Student: The target is an ABM domain-containing protein from Pseudomonas.

Target sequence: MTIEAVTTVKIRAREVDSKKVEDQLAMGAAVLSRAAGCLNCLYTRRFSRSPEWILSTYWVDRASMAENMSSHQMQDFIRDIYECSLEVDFRCFVADGK

Starting antibody Fv: VH: QVQLKQSGAELMKPGASVKISCKATGYDITEYFMEWVKQRPGHGLEWIGEINAEIFFKNYNEKFKGKATLTADTSSNTAYMQLSSLTSEDSAVYYCARRDRRLFSRDGAEGFGFWGQGTSVTVSS VL: DIQLTQSPASLSASVGETVTITCRASGNKDIAVAWYQQKQGKSPQLLVYNTNNLEDGVPSRFSGSGSGTQYSLKINSLQPEDFGNYYCQHHLRFSATFGGGTKLELK

Structure prediction before any mutation:
């Protein structure tokens, strides 16, 4: 088992929207954890306790990550997280040397 | 020194398809939404749709679903719009534009701060 | 669907005058607008974002304001280069709408 790809979502929100963001992250992480090729999915809050999070999803290969990114479920999650956030930044990373 | 350079004017026949390119320099297209806008003489500006090239996330004006297809090639830093089943109503100037990212801008009025020069598409009979 | 109605559709003014262009949103209350200038044969250029923030490099004689369903672009002391078309825009999260435009002509 090797991690070949990582998806990150960095989120910033108003403090009053923190519960909404965390609810969406919990739901999104649950769905992503069941996706084919997902090795792990978790979210963390910025150390400073400001209303900022990162959701990280670890993939067995690039194909699994790409298939998930185009899925209806992922597109719905993207829309839902944008709805309750001030800033959202999605990034995809692949293993070095590949 | 952000620039968006679009492909040249196109003279097309009805029923054909055309693909317009928008090459970005001075920034990475995966960092911003790319917007597409139609302008017919006398009709002002009309939003077609947008794409986030990092995650292939796309949104279309309902009027243009089935007409326009947005794609991107991150290796060439180029966004594309394909128009299908061309009719005379598709004759217009088409622009690409970059949606700016503003800190604390939740309301969606971030503005399109950089525009391509436009691509004229003329559909003959 | 949110519609933006600009008024006036056409406006004649002299150099040195102050003009105001308005943009009214249908049925919405807490929107934000952007404003663009488009000179004949050129691409649009962003003037104002988020209702009242001036884009870098835009002369301070331009200003935006508004709230609720009414928004305005004000141009103080018109210069020769200010004549052209003006558009308001609302960009909802995953959609955008432009106003119908205002043509500003030299009187």
């Amino acid at each position: 088992m090797t991690i070949e790809a990582v998806t990150t979502v960095k989120i910033r929100a108003r403090e009053v929207d923190s519960k909404k963001v965390e609810d969406q992250l919990a739901m999104g992480a649950a769905v992503l954890s069941r996706a084919a090729g997902c090795l792990n999915c978790l979210y963390t809050r910025r150390f400073s306790r400001s209303p900022e999070w990162i959701l990280s999803t670890y993939w067995v290969d690039r194909a699994s990550m790409a298939e998930n990114m185009s899925s209806h479920q992922m597109q719905d999650f993207i829309r839902d997280i944008y709805e309750c956030s001030l800033e959202v930044d999605f990034r995809c990373f692949v293993a070095d040397g590949k | 020194q952000v620039q968006l350079k679009q492909s040249g004017a196109e003279l097309m026949k009805p029923g054909a398809s055309v693909k317009i390119s928008c090459k970005a320099t001075g920034y990475d297209i995966t960092e911003y939404f790319m917007e597409w806008v139609k302008q017919r003489p006398g009709h002002g500006l009309e939003w077609i749709g947008e794409i986030n090239a990092e995650i292939f996330f796309k949104n279309y004006n309902e009027k243009f679903k089935g007409k326009a297809t947005l794609t991107a090639d991150t290796s060439s830093n180029t966004a594309y719009m394909q128009l299908s089943s061309l009719t005379s109503e598709d004759s217009a100037v088409y622009y690409c534009a970059r949606r700016d990212r503003r800190l604390f801008s939740r309301d969606g009025a971030e503005g399109f701060g950089f525009w391509g020069q436009g691509t004229s598409v003329t559909v003959s009979s | 669907d949110i519609q933006l109605t600009q008024s006036p559709a056409s406006l004649s003014a002299s150099v040195g005058e102050t003009v105001t262009i308005t943009c009214r949103a249908s049925g919405n209350k807490d929107i934000a607008v952007a404003w663009y200038q488009q000179k004949q044969g050129k691409s649009p250029q962003l003037l104002v974002y988020n209702t009242n923030n001036l884009e870098d490099g835009v002369p301070s004689r331009f200003s935006g304001s508004g709230s609720g369903t009414q928004y305005s672009l004000k141009i103080n002391s018109l210069q020769p280069e200010d004549f052209g078309n003006y558009y308001c825009q609302h960009h909802l999260r995953f959609s955008a709408t432009f106003g119908g435009g205002t043509k500003l002509e030299l009187k």

Every structure and binding outcome here is a computer prediction, not a measurement.

Tutor: Binder residues take H: or L: for the heavy or light chain, numbered sequentially along each. Unprefixed residues are the target's.

Student: Round 1 is H:E54D/H:F104Y/H:R106K. H:Glu54 lies against Arg91 and hydrogen-bonds to the Cys92 backbone, while H:Phe104 grazes Leu86. H:Arg106, near Arg14, forms a salt bridge with Asp17 and bonds to the Glu83 backbone. Is binding stronger than at the start?

Tutor: No, predicted binding weakens, and no reliable pose emerges. Aspartate and lysine keep the charges but may lack the reach for those bonds. The starting design stays.

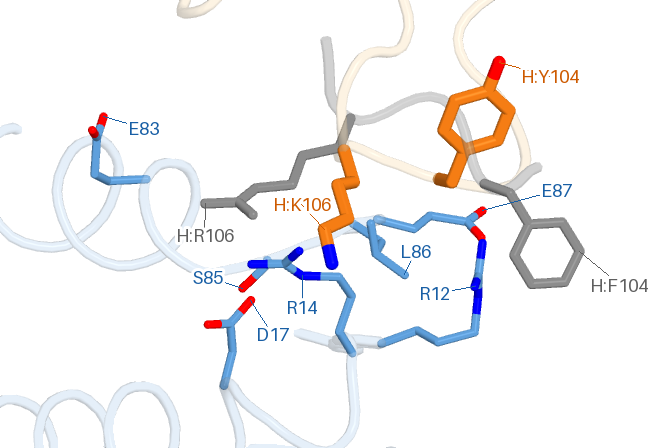
H:R106K and H:F104Y are overlaid on the earlier pose near Arg14, Asp17 and Leu86, with old side chains gray, new ones orange and target residues blue. The close-ups each come from a single predicted structure, whose polar contacts are dashed; some don't hold up in repeat predictions, and the text doesn't count them.

Student: Round 2 is H:N52Y/H:F57M/H:L103F/H:R106W. H:Asn52 brushes Tyr82, H:Phe57 rests on helix residues Gln75, Ile78 and Arg79, H:Leu103 meets Glu87, and H:Arg106 pairs with Asp17. Explain what this does to binding.

Tutor: It severely impairs predicted binding, leaving the placement uncertain. Three bulkier side chains may crowd the interface, while methionine gives up a flat ring against the helix.

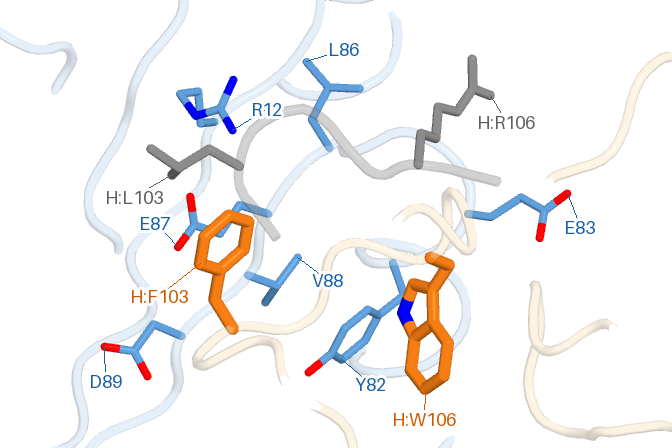
H:R106W and H:L103F are overlaid on the earlier pose beside Glu83, Leu86 and Glu87.

Student: In round 3, H:Phe33 only skims Tyr82, and H:Asp107 has no steady contact. Does the binder do better with H:F33W/H:D107Y?

Tutor: No, about the same in the prediction. Neither new ring finds a lasting partner, which may explain it, although H:Glu31 gains a salt bridge with Arg91. We keep the starting design.

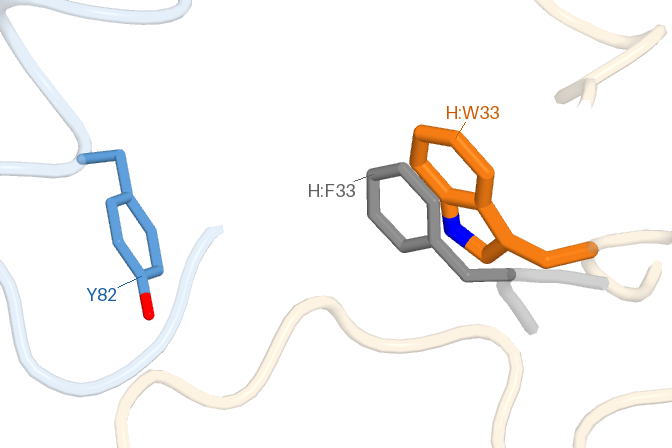
H:F33W is shown with Tyr82.

Student: Round 4 is H:I55V/H:N59Q/H:R106N/L:R93H. H:Ile55 nestles against Met69, Ile78 and Phe90, and H:Asn59 hydrogen-bonds to Arg79. H:Arg106 pairs with Asp17, and L:Arg93 with Glu83 while also touching Tyr82. Can this be regarded as beneficial?

Tutor: No, it is predicted to be highly detrimental, with no dependable pose. Removing two salt-bridging arginines and trimming a hydrophobic contact could each contribute.

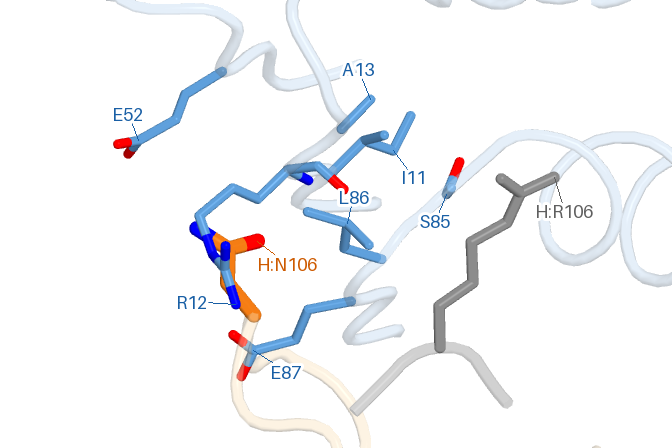
H:R106N is overlaid on the earlier pose near Arg12, Ser85 and Leu86.

Student: Round 5 is H:E54D/H:S105G/H:R106Y. H:Glu54 holds the Cys92 backbone, H:Ser105 grazes Leu86, and H:Arg106 reaches Asp17. Does it bring about stronger binding?

Tutor: No, modelled binding weakens, and the pose is unresolved. As in round 1, positions 54 and 106 change together, so their effects are entangled. Glycine may also loosen CDR-H3.

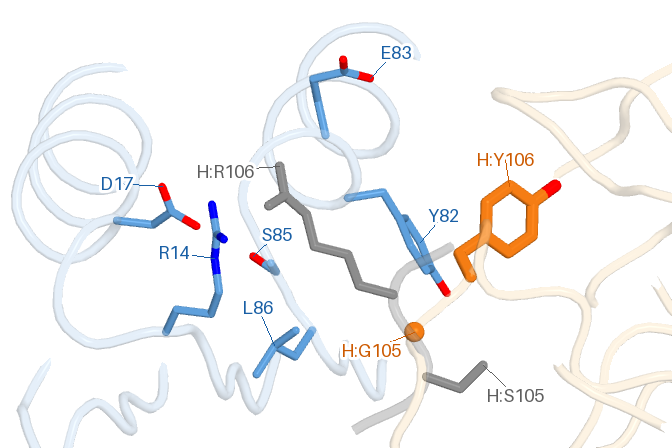
H:R106Y and H:S105G are overlaid on the earlier pose near Asp17, Glu83 and Leu86.

Student: Round 6 is H:E54D/H:K58Q/H:F104Y. H:Glu54 meets Arg91 and Cys92, H:Lys58 brushes Gln75 and Arg79, and H:Phe104 brushes Leu86. What happens to binding?

Tutor: It is greatly impaired in the prediction, with no trustworthy placement. All three variants with H:Asp54 fall behind, suggesting that the shorter acid fits poorly, though it never comes alone.

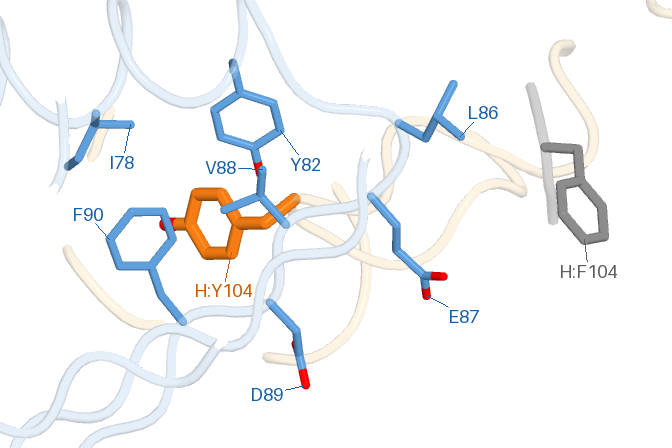
H:F104Y is overlaid on the earlier pose near Tyr82, Leu86 and Val88.

Student: In round 7, H:Leu103 touches Glu87, H:Phe104 grazes Leu86, and L:Phe94 leans on Arg79 and Tyr82. Is the target bound better with H:L103I/H:F104Y/L:F94L?

Tutor: Yes, better by prediction, making this the best design so far. H:Ile103 spans Glu87, Val88 and Asp89. H:Tyr104 sits against Tyr82 and Val88, and L:Leu94 keeps Tyr82. Backbone-to-backbone hydrogen bonds join H:Tyr104 to Val88 and H:Arg106 to Leu86, while H:Asn52 bonds to Tyr82.

CDR-H3 seems to pair with the target's strand, a shape that beta-branched isoleucine favors. H:F104Y also appears in rounds 1 and 6, so its companions evidently matter.

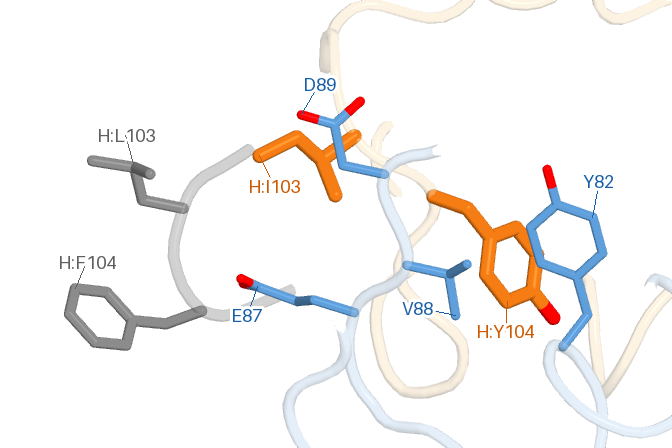
H:F104Y and H:L103I are shown with Tyr82, Glu87, Val88 and Asp89, the old binder overlaid on the new pose.

Student: Round 8 is H:F33Y/H:N52D/L:L94Y. All three old residues contact Tyr82, H:Asn52 through a hydrogen bond. Is this beneficial for engaging the target?

Tutor: No, the computed effect is strongly detrimental. H:Tyr33 bonds to Tyr82, but H:Asp52 loses contact and L:Tyr94 merely grazes Glu83. CDR-H3 loses its Val88 backbone bond, its Asp89 contact and the salt bridge from H:Arg101 to Glu87. Rearranging Tyr82's surroundings may disturb the strand pairing.

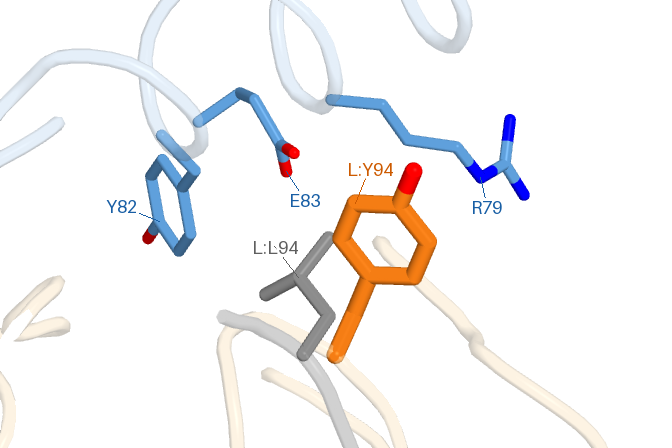
L:L94Y is shown with Arg79, Tyr82 and Glu83.

Student: Round 9 is H:I55F/H:R102N/H:Y104N. H:Ile55 occupies the Met69, Ile78 and Phe90 patch, H:Arg102 sits near the like-charged Arg91, and H:Tyr104 contacts Tyr82 and Val88. Is binding stronger than in the best design so far?

Tutor: No, predicted binding weakens sharply, and the pose becomes uncertain. Phenylalanine may be too large for the patch, and asparagine cannot replace tyrosine's broad packing surface.

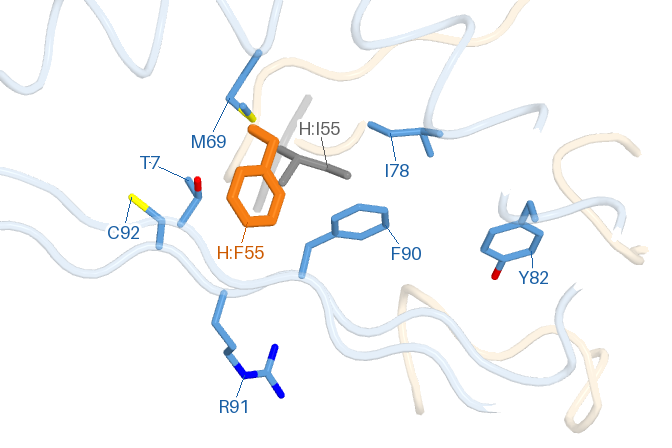
H:I55F is shown with Met69, Ile78 and Phe90.

Student: Round 10 is H:N52Q/H:I55L/H:R102N/H:Y104L. It replaces the same three residues, plus H:Asn52, which bonds to Tyr82. Explain its effect.

Tutor: It badly impairs modelled binding. H:Leu55 touches Met69, Phe90 and Cys92 but misses Ile78. H:Gln52 loses Tyr82, and H:Asn102 only skims the strand, while H:Leu104 keeps the Val88 backbone bond. Despite some new contacts, H:Glu54 loses its Cys92 bond and H:Phe57 leaves Arg79, so CDR-H2 may be seated less well.

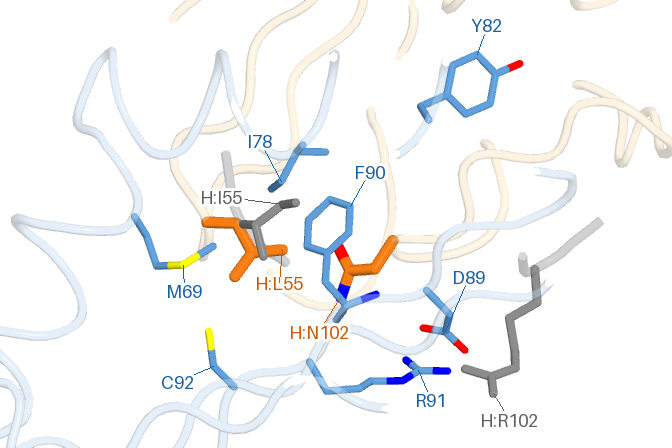
H:I55L and H:R102N are shown with Met69, Ile78, Phe90 and Arg91.

Student: In round 11, H:Glu54 bonds to Cys92, H:Ile55 fills its hydrophobic patch, H:Lys58 brushes the helix, and H:Arg102 neighbors Arg91. Does H:E54G/H:I55L/H:K58A/H:R102P bind better?

Tutor: No, far worse in the prediction, without a credible pose. Glycine removes a contacting side chain, and proline may distort CDR-H3. Variants with valine, phenylalanine or leucine at H:55 all fare badly, hinting that isoleucine's shape matters, though other mutations always accompany them.

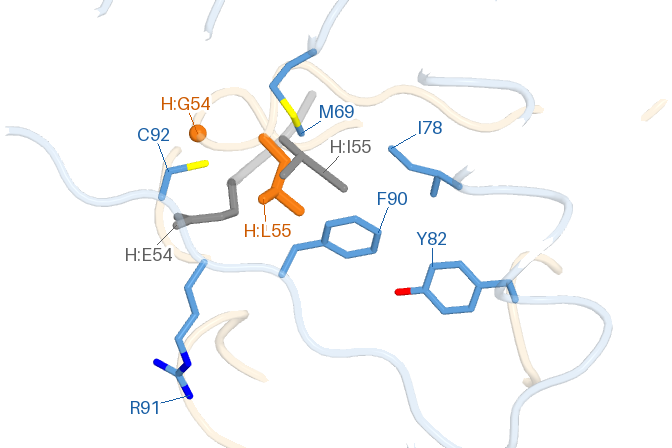
H:I55L and H:E54G are shown with Ile78, Phe90, Arg91 and Cys92.

Student: Round 12 is H:R102V/L:L94I. H:Arg102 is close to Arg91, and L:Leu94 rests on Tyr82. Can we call this beneficial?

Tutor: No, it is predicted to be detrimental. H:Val102 makes no steady contact, L:Ile94 touches Arg79 and Tyr82, and H:Ile103 loses Val88. Removing an apparent repulsion does not help here, perhaps because the arginine supports the loop's placement.

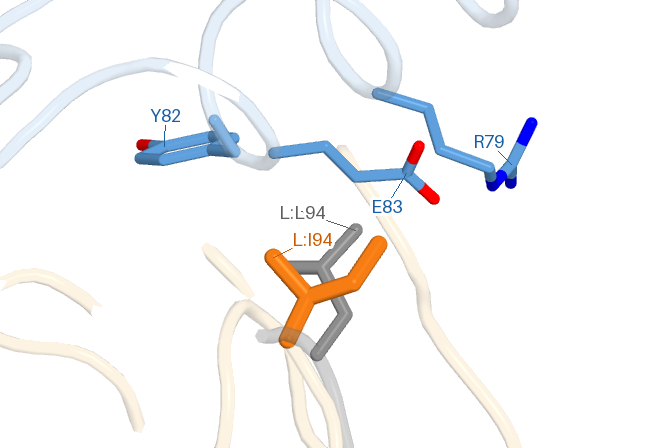
L:L94I is shown with Arg79, Tyr82 and Glu83.

Student: Round 13 is H:F57H/H:R106T. H:Phe57 covers Ile78, Arg79 and Tyr82. H:Arg106, near Arg14, lies along Leu86 and bonds to its backbone. Does stronger binding result?

Tutor: No, computed binding weakens greatly, and no clear pose remains. Histidine is smaller and more polar than phenylalanine, so it probably covers the helix less well. Threonine may also offer Leu86 less surface.

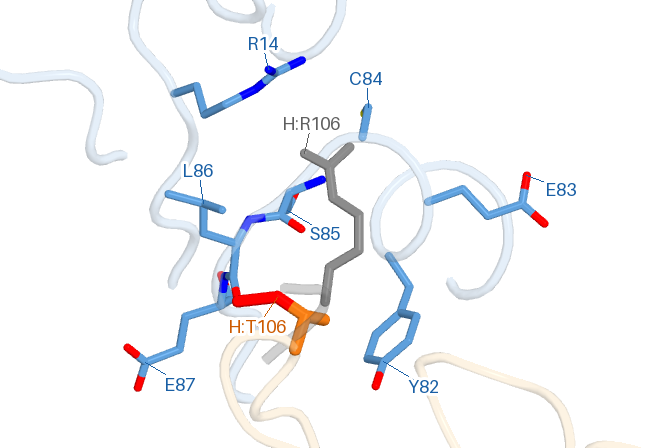
H:R106T is shown with Arg14, Glu83 and Leu86.

Student: Round 14 is H:S105M/H:D107Y. H:Ser105 lightly touches Leu86 and Glu87, and H:Asp107 now contacts Leu86. What does this do to binding?

Tutor: It enhances predicted binding, and both mutations carry forward. H:Met105 lies against Glu87, and H:Tyr107 against Leu86. H:Tyr104 gains a bond to the Tyr82 backbone, and CDR-H2 adds contacts with Ser70 and Cys92. However, H:Phe33 and H:Asn52 release Tyr82, and H:Arg101 releases Glu87.

The larger side chains plausibly cover the strand better. H:D107Y brings no evident gain in round 3, but its partner and background differ there, so methionine cannot take sole credit.

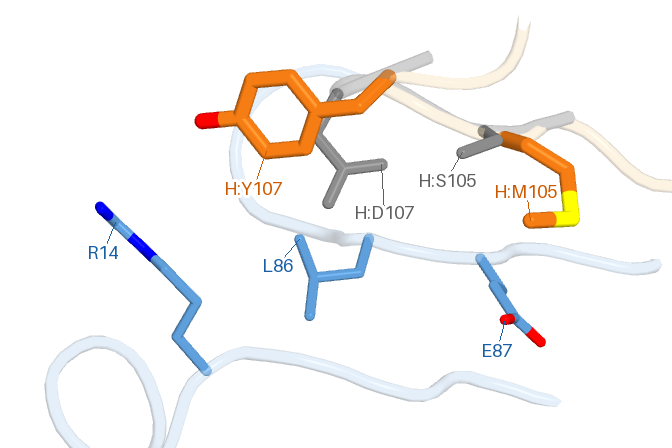
H:S105M and H:D107Y are shown with Arg14, Leu86 and Glu87.

Student: Round 15 is H:E54L/H:K58V/H:R106E/L:H91R. H:Glu54 touches Arg91 and bonds to Cys92, and H:Lys58 bonds through its backbone to Arg79. H:Arg106 bonds to the Glu83 and Leu86 backbones, while L:His91 has no steady contact. Does the binder bind better?

Tutor: Yes, better in the prediction, so this becomes the best design so far. H:Leu54 trades a hydrogen bond for packing across Phe90, Arg91 and Cys92. H:Glu106 keeps Leu86 and forms a salt bridge with Arg14. H:Val58 retains the backbone bond, and L:Arg91 stays out of contact. H:Phe56 loses Met69, and H:Tyr107 loses Leu86.

Hydrophobic coverage and charge matching are plausible reasons, though neither is isolated. Of the replacements tried at H:106, only glutamate offers Arg14 an opposite charge.

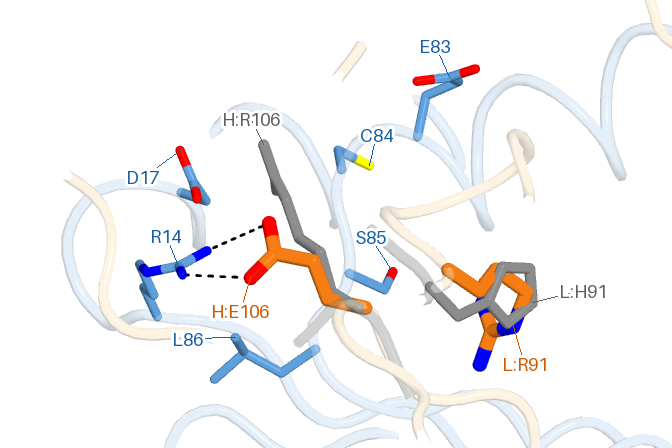
H:R106E and L:H91R are shown with Arg14, Glu83 and Leu86.

Student: Round 16 is H:L54E/H:G108S/L:I31R. H:Leu54 lies across Phe90, Arg91 and Cys92, while the other two make no steady contact. Is this beneficial?

Tutor: No, it is predicted to be very detrimental. H:Glu54 regains the Cys92 bond but loses Phe90, and H:Ser108 and L:Arg31 find no partners. H:Tyr107 recovers Leu86, but H:Phe56 leaves Ser70, and the bonds from H:Asn59 to Arg79 and H:Tyr104 to Tyr82 disappear. This points toward leucine at H:54, although the other mutations could act by reshaping their loops.

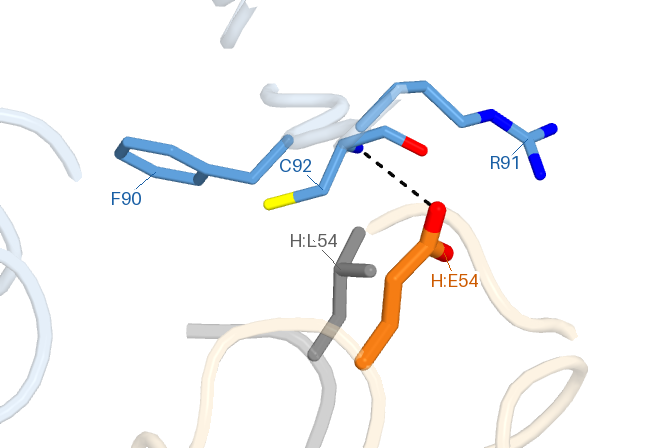
H:L54E is shown with Phe90, Arg91 and Cys92.

Student: Which design is best overall?

Tutor: The one from round 15, which also carries the mutations of rounds 7 and 14. It is predicted to bind far better than the start, with a confidently modelled interface.

Its sequence is: VH: QVQLKQSGAELMKPGASVKISCKATGYDITEYFMEWVKQRPGHGLEWIGEINALIFFVNYNEKFKGKATLTADTSSNTAYMQLSSLTSEDSAVYYCARRDRRIYMEYGAEGFGFWGQGTSVTVSS VL: DIQLTQSPASLSASVGETVTITCRASGNKDIAVAWYQQKQGKSPQLLVYNTNNLEDGVPSRFSGSGSGTQYSLKINSLQPEDFGNYYCQHRLRLSATFGGGTKLELK

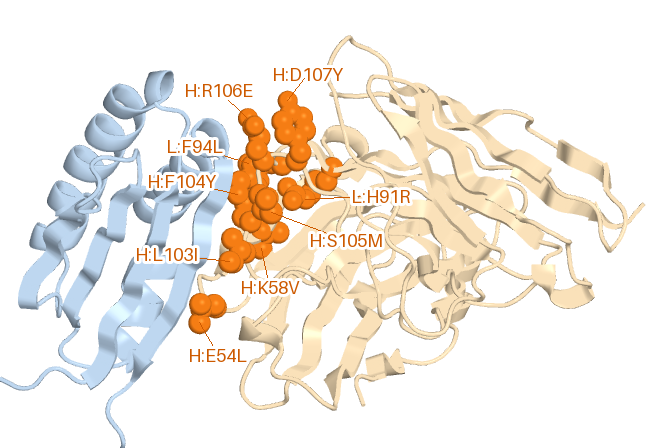
The whole final complex shows the target in pale blue, the binder in pale orange and side chains that differ from the start as orange spheres.

Student: What does this target want from a binder?

Tutor: The predictions favor a hydrophobic CDR-H2, with H:Leu54 against Phe90 to Cys92, H:Ile55 on Met69, Ile78 and Phe90, and the rings of H:Phe56 and H:Phe57 on the helices. H:Asn59 and the H:Val58 backbone bond to Arg79.

They also favor CDR-H3 running along the strand from Leu86 to Asp89. H:Ile103 and H:Met105 provide packing, while H:Tyr104 and H:Glu106 supply backbone bonds. Opposite charges flank this stretch: H:Glu106 pairs with Arg14, and H:Arg102 with Asp89, despite nearby Arg91. Tyr82 is surrounded by H:Phe33, H:Phe57, H:Tyr104 and L:Leu94.

The predictions disfavor aspartate or glycine at H:54, replacing H:Asn52, H:Ile55, H:Phe57 or H:Arg102, and giving up the ring at H:104. Since mutations always come in groups here, these preferences are inferences about combinations.